Engineer: The target is a 4Fe-4S Mo/W bis-MGD-type domain-containing protein from Coriobacteriaceae, or possibly one domain of it: MADTQALQFHCTTCPSECLLDVVIEKDGDVTRVLSVHGNRCQRGAAFAEQETTCPMRILATTVPVTGGDQPLLPVRTKEAIPRALHMQAMELLRATQAVAPVRMGDVVVPDILDSGVDVVASLDIDCER

The starting design is a 63-residue minibinder: SRRRVRRAVEEALREAERRTDSPRKKRFVRKLINVVLDMLEKGEISPEQAVEAIREYTERALQ

The predicted pose of the binder on its target:
């Protein structure tokens, strides 16, 4: 059964941060954008489509470190991944152990959850002395 | 908003001063905050994500 919803959020594709008024229709698992208002450029309409159907986000968190001068390594996905994957990705990363030394940019988890995106280190962690 | 991020940074630094005398740990907390702020500056995360990350990273670093 189709359900129509009105949503409001800011576009993040440029510094203008346009406030978008978006109307969507949900029919089971399918979401369709019916209208977008408030965008000043073509990217606002595309952003609304992606944001309502498959929002993409950088995932940033920490993982524990073995043998490091600090116990935690900040990590991030190299690119945005579907937000729907974030819960599972967090669970996987919380179970992941990094081994010192680690350099910024090192791949900690390749191709996380078959997303095509690597999780990389955001900071150097040296060996414990 | 940037105001909430600034408050989260200030809180994190105060918490570090309160819970440790270690210059190394304090320096580490600042490095973690800077990782988050860099992502925010580049538009890669929202201010709300930044606040959450700063709080989480700081708490974990001070445990």
């Amino acid at each position: 059964m189709a359900d129509t919803q009105a949503l409001q959020f800011h576009c993040t594709t440029c510094p203008s941060e346009c406030l978008l008024d978006v109307v969507i229709e949900k029919d089971g698992d399918v979401t369709r954008v019916l209208s977008v208002h408030g965008n000043r450029c073509q990217r606002g309409a595309a952003f609304a489509e992606q944001e309502t159907t498959c929002p993409m986000r950088i995932l940033a968190t920490t993982v524990p470190v073995t043998g490091g001068d600090q116990p935690l390594l900040p990590v991030r996905t190299k690119e945005a991944i579907p937000r729907a994957l974030h819960m599972q990705a967090m669970e996987l990363l919380r179970a992941t152990q990094a081994v010192a030394p680690v350099r910024m940019g090192d791949v900690v988890v390749p191709d996380i959850l078959d997303s095509g995106v690597d999780v990389v280190a955001s900071l150097d962690i040296d060996c414990e002395r | 908003s940037r105001r909430r991020v600034r408050r989260a940074v200030e809180e994190a630094l105060r918490e570090a001063e309160r819970r440790t005398d270690s210059p190394r740990k304090k320096r580490f907390v600042r490095k973690l905050i800077n990782v988050v702020l860099d992502m925010l500056e580049k538009g890669e995360i929202s201010p709300e994500q930044a606040v959450e990350a700063i709080r989480e990273y700081t708490e974990r670093a001070l445990q």

Where do they meet?

Analyst: The binder's second and third helices and their connecting loop cover target strands carrying Ala60, Thr61, Thr62, Leu72, Pro74 and Arg76, along with nearby loops. All structures and binding effects here are predictions, not experimental findings. Each trial is compared with the parent, the best design so far.

Engineer: Describe how the Phe28→Tyr variant binds compared with the parent.

Analyst: It is predicted to bind far more weakly. Phe28, on helix 2, rests against target Gln70, Leu72, Leu123 and Ile125. Tyrosine hydrogen-bonds to the Leu72 backbone but loses Leu123 and Ile125, suggesting that a hydroxyl suits this largely nonpolar patch poorly.

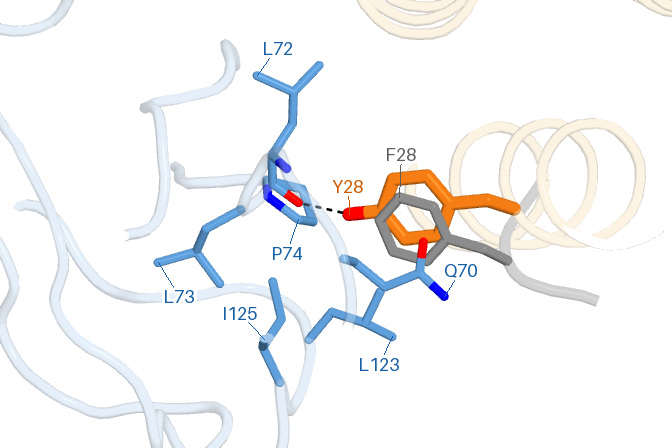
Phe28→Tyr, with the old side chain gray, the new one orange and target residues, including Leu72, Leu123 and Ile125, blue. Throughout, dashed lines are the polar contacts of just the one model drawn; the description keeps to bonds found in a majority of the models.

Engineer: Is Phe28→Gln expected to increase affinity?

Analyst: No, a large decrease is expected. Glutamine touches target Pro71 and Leu72 but gives up Gln70, Leu123 and Ile125. A flexible amide probably cannot replace the ring's broad hydrophobic face.

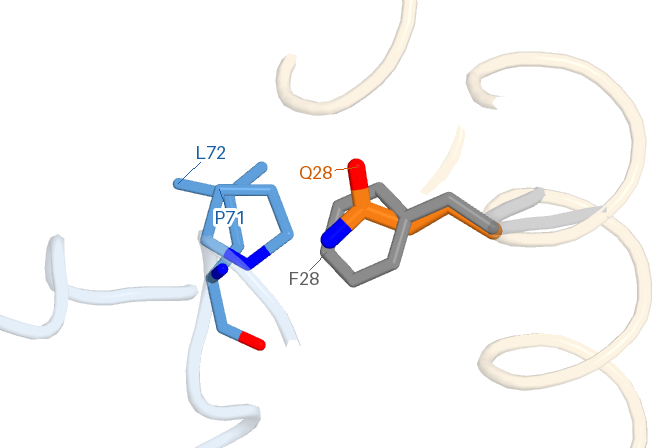
Phe28→Gln by target Pro71 and Leu72, with the old binder overlaid on the new pose.

Engineer: Give the predicted consequence of Glu56→Pro.

Analyst: Decline, and a steep one. Glu56, on helix 3, forms a salt bridge with target Arg94, while the variant cannot be placed reliably. Proline lacks a backbone amide hydrogen and may disrupt the helix.

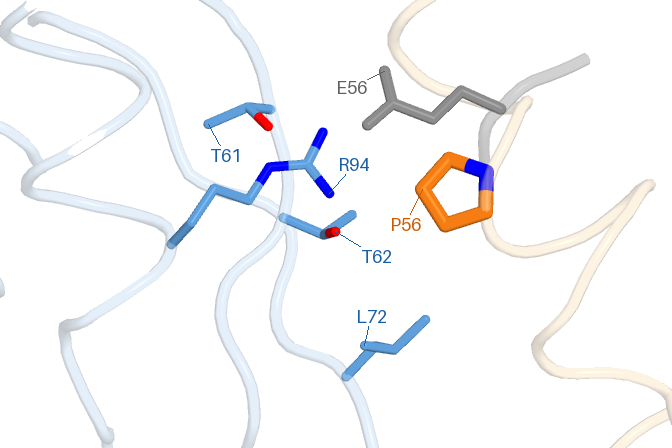
Glu56→Pro overlaid on the earlier pose, near target Thr61, Thr62 and Arg94.

Engineer: How does Arg3→Glu compare with the parent?

Analyst: Its modelled binding is about the same. Neither side chain makes lasting contact with the target from this spot on helix 1, which probably explains why reversing the charge is tolerated.

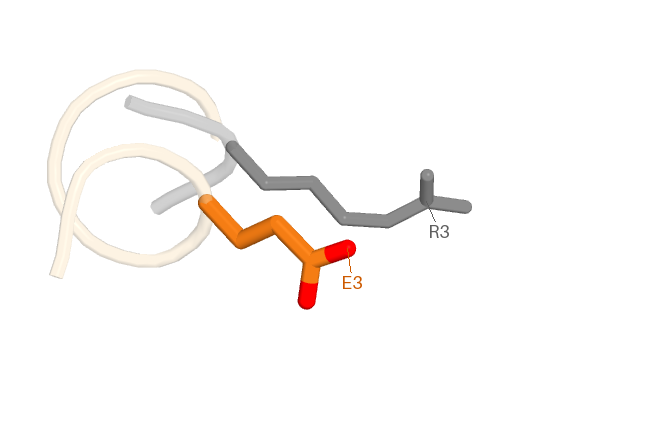
Arg3→Glu, with no target residue near enough to draw.

Engineer: Should Tyr57→Ser raise affinity?

Analyst: No, essentially no change is expected. Tyr57, on helix 3, lies against target Thr61, Thr62 and Pro74 and hydrogen-bonds to the Thr61 backbone. Serine only grazes Thr62. The lost contacts alone would suggest a penalty, so tyrosine may bring little net benefit.

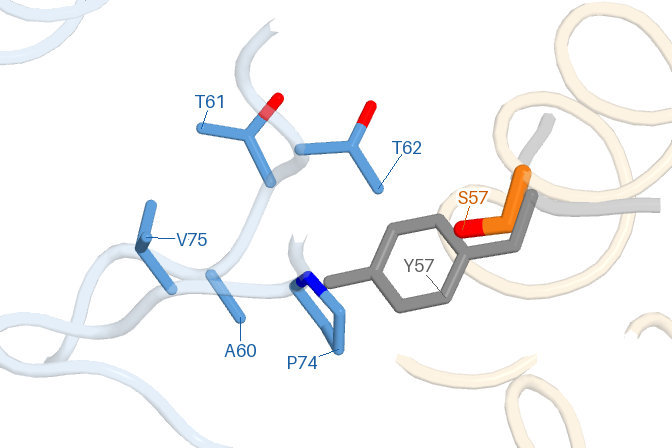
Tyr57→Ser beside target Thr61, Thr62 and Pro74.

Engineer: What is predicted for Tyr57→Phe?

Analyst: Improvement. Phenylalanine gives up the hydrogen bond and the Pro74 contact, settling against target Ala60, Thr61 and Thr62. It plausibly offers ring packing without the cost of stripping water from a hydroxyl. This variant becomes the parent.

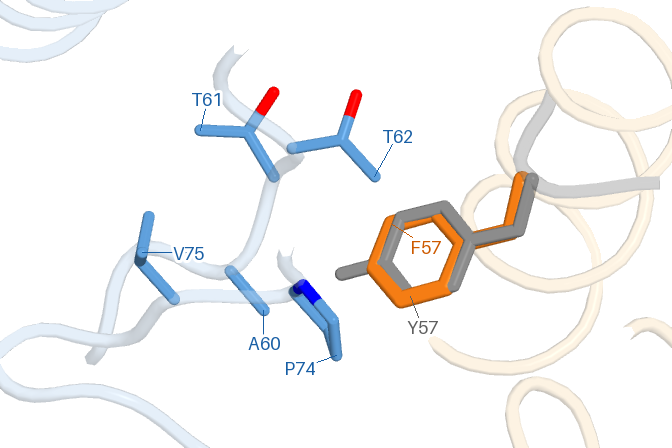
Tyr57→Phe beside target Ala60, Thr61 and Thr62.

Engineer: Describe how Phe57→Thr binds relative to that parent.

Analyst: More weakly, by prediction. Threonine just brushes target Thr62 and loses the ring's contacts with Ala60 and Thr61. Like serine, it seems too short to cover this strand.

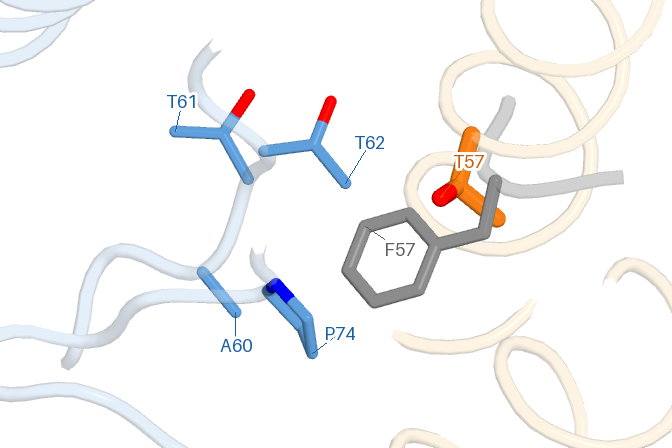
Phe57→Thr near target Ala60, Thr61 and Thr62.

Engineer: Is an affinity gain expected from Arg60→Phe?

Analyst: No, a large loss is expected. Arg60, on helix 3, hydrogen-bonds to the side chain and backbone of target Thr62 and leans on Leu72. The variant has no dependable bound arrangement, perhaps because a phenyl ring cannot supply those bonds.

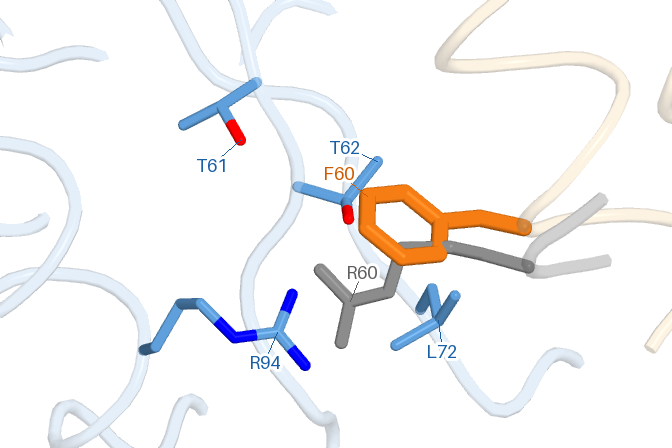
Arg60→Phe near target Thr62, Leu72 and Arg94.

Engineer: Sum up the prediction for Phe28→Asn.

Analyst: Decline, by a wide margin. In this parent the ring touches target Gln70, Leu72 and Leu123, whereas asparagine keeps only Gln70. It is probably too small and polar for the leucines.

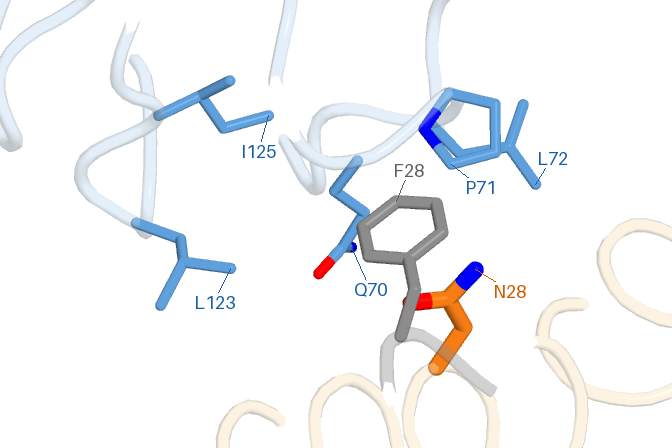
Phe28→Asn near target Gln70, Leu72 and Leu123.

Engineer: How does a variant with both Phe28→Gln and Glu44→Pro bind?

Analyst: Far more weakly than the parent, as modelled. Gln28 exchanges the ring's contacts for target Pro71. In the binder's loop, Glu44 touches target Ile58 and forms a salt bridge with Arg76; proline merely rests against Arg76. Gln28 is already harmful alone in the starting design, so proline's share is unclear.

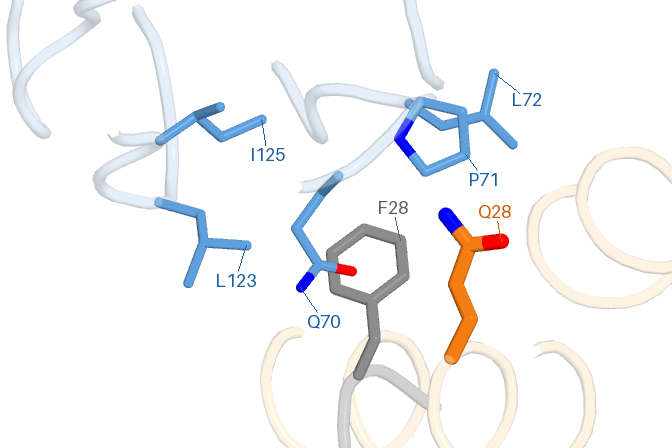
Phe28→Gln in the double variant, near target Gln70, Pro71 and Leu72.

Engineer: Is Phe28→Glu expected to strengthen binding?

Analyst: No, much weaker binding is expected. Glutamate touches target Gln70 and Pro71 and hydrogen-bonds to the Leu72 backbone, but no longer packs against either leucine. Again, a polar bond seems a poor trade for hydrophobic contact.

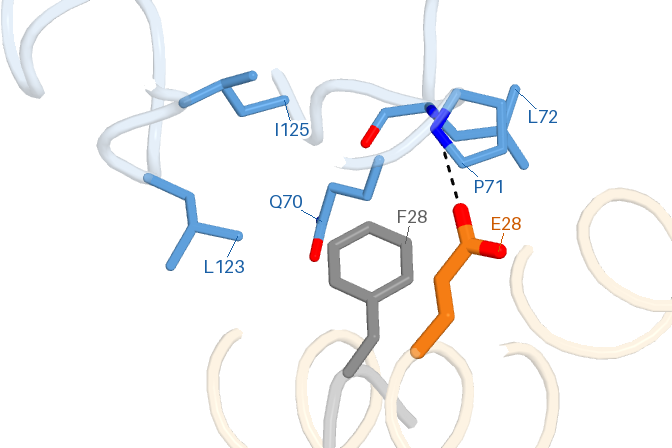
Phe28→Glu beside target Gln70, Pro71 and Leu72.

Engineer: A verdict on the predicted effect of Arg24→Lys with Arg60→Asp?

Analyst: Improvement. On helix 2, Lys24 replaces a salt bridge to target Asp69 with a hydrogen bond to its backbone. Asp60 loses the contacts with target Leu72 and the Thr62 backbone, but keeps a bond to the Thr62 side chain and gains a salt bridge with Arg94. Removing a positive charge near that arginine may help, though neither mutation is tested alone. Both pass into the new parent.

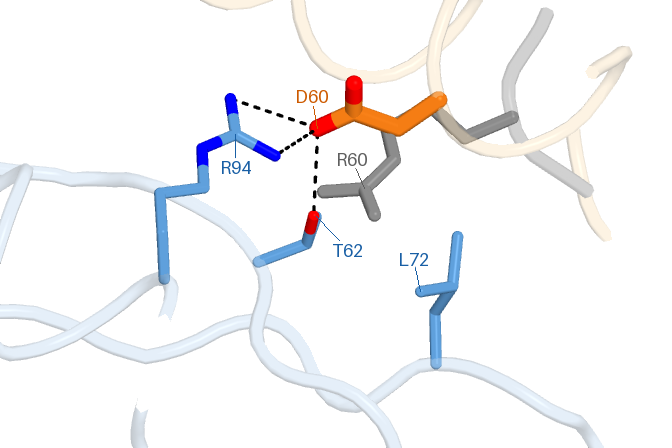
Arg60→Asp near target Thr62, Leu72 and Arg94.

Engineer: Describe binding with Phe28→His and Ile45→Ser together.

Analyst: It is predicted to be weaker than the parent's. His28 retains target Gln70 and Leu72, adding Pro71 and a bond to the Leu72 backbone. In the binder's loop, Ser45 loses isoleucine's contact with target Ile58. Both mutations reduce hydrophobicity, and either could be responsible.

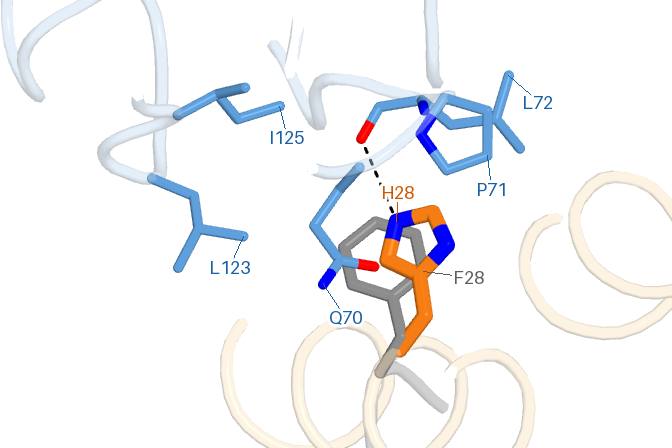
Phe28→His beside target Gln70, Pro71 and Leu72.

Engineer: Would Phe28→Val be expected to increase affinity?

Analyst: No, a decrease is expected. Valine keeps target Gln70 but loses Leu72, and binder Lys24 loses its bond to target Asp69. Being nonpolar is apparently not enough without the ring's reach.

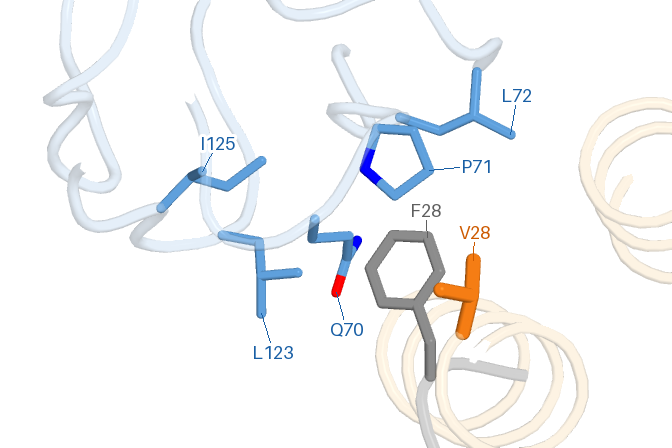
Phe28→Val near target Gln70 and Leu72.

Engineer: What is the prediction for Lys24→Arg with Glu44→Asn?

Analyst: Decline. Arg24 preserves the backbone bond to target Asp69. Asn44 loses target Ile58 and meets Arg76 through packing and a hydrogen bond instead of a salt bridge. That lost charge pairing may matter, but binder Glu56 and Asp60 also lose their bridges to target Arg94, and the two mutations' effects cannot be separated.

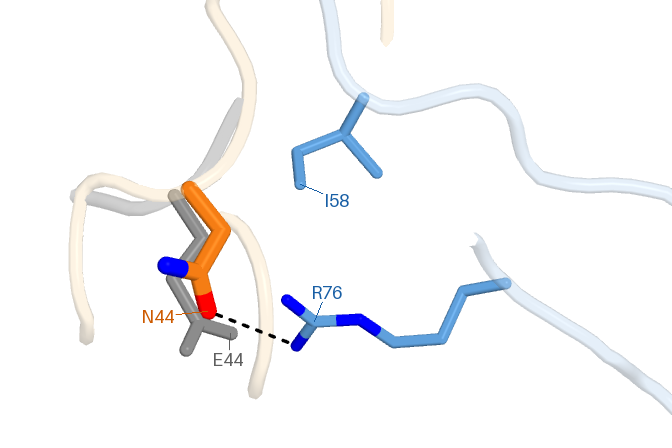
Glu44→Asn beside target Ile58 and Arg76.

Engineer: How does Ala53→Asn bind compared with the parent?

Analyst: It is predicted to bind more tightly. Ala53, on helix 3, has no stable contact with the target, while asparagine reaches the backbone of target Ala60 and forms a hydrogen bond. It appears to add an anchor without disturbing others, and this variant becomes the parent.

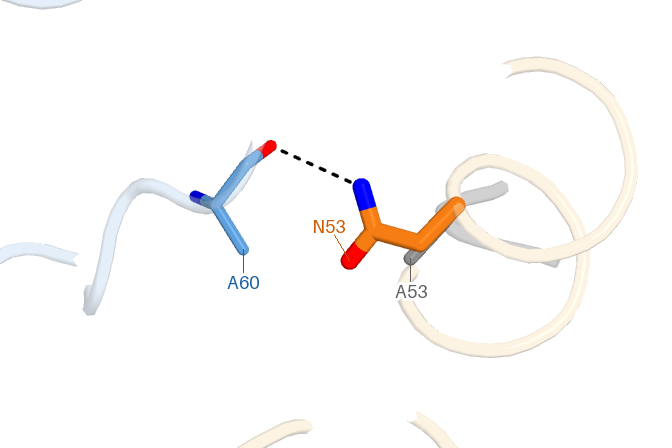
Ala53→Asn beside target Ala60.

Engineer: Are Lys24→His and Glu56→His together expected to raise affinity?

Analyst: No, little change is expected. His24 keeps the backbone bond to target Asp69 and adds packing and a hydrogen bond with Gln70. His56 rests on target Thr61 where glutamate hydrogen-bonds to it, and binder Asn53 loses its bond to target Ala60. Gains and losses may cancel, and the parent stays.

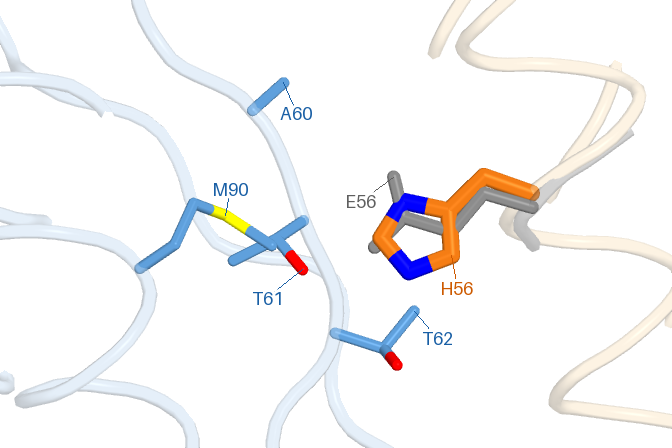
Glu56→His near target Ala60, Thr61 and Met90.

Engineer: What is the predicted effect of Glu56→Met?

Analyst: None, or close to it. Methionine trades the hydrogen bond to target Thr61 for packing against it, and binder Phe57 gains contact with target Pro74. Glutamate seems dispensable here, which supports a backbone explanation for the proline result. The mutation is not kept.

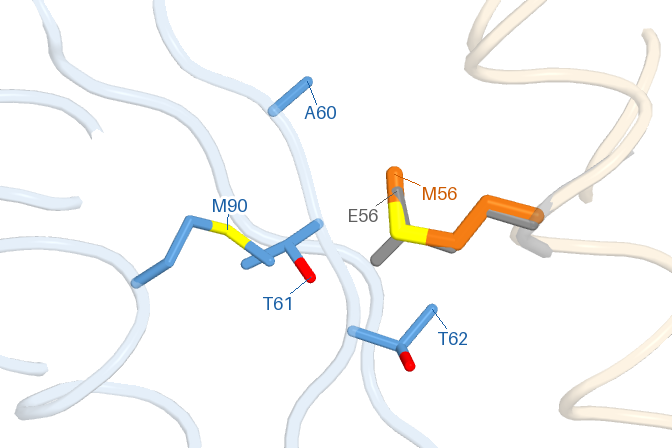
Glu56→Met near target Thr61, Thr62 and Met90.

Engineer: Which design is best overall?

Analyst: The one carrying Arg24→Lys, Ala53→Asn, Tyr57→Phe and Arg60→Asp. It has a confidently modelled interface and is predicted to bind far better than the start: SRRRVRRAVEEALREAERRTDSPKKKRFVRKLINVVLDMLEKGEISPEQAVENIREFTEDALQ

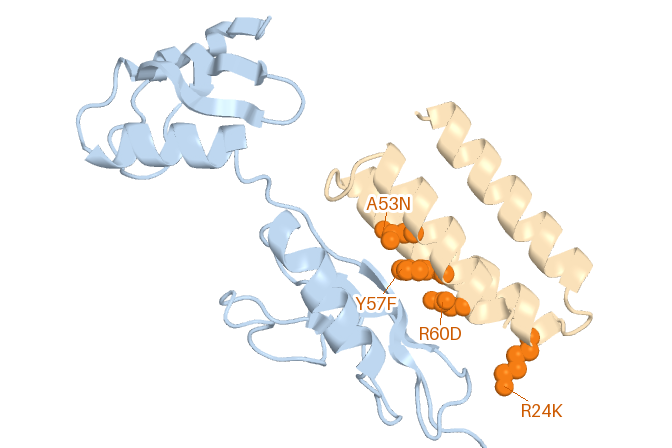
The final complex, with the target pale blue, the binder pale orange and side chains that differ from the start as orange spheres.

Engineer: What does this target want from a binder?

Analyst: The predictions favor two phenylalanines: binder Phe28 against target Gln70 and Leu72, and binder Phe57 across target Ala60, Thr61 and Thr62. Binder Leu32 and Val35 cover target Pro74, and binder Met39 and Ile45 add further packing, though none of these four is tested alone.

Around that core, they favor polar groups that meet the target's strands: binder Asn53 at the backbone of target Ala60, binder Asp60 at target Thr62, and probably binder Glu44 opposite target Arg76. Support for Asp60 comes only in combination with Lys24. Binder positions 3 and 56 appear more forgiving.

They argue against polar or smaller replacements at binder position 28, even tyrosine, and against a short side chain or a hydroxyl at 57, proline at 56 and phenylalanine at 60.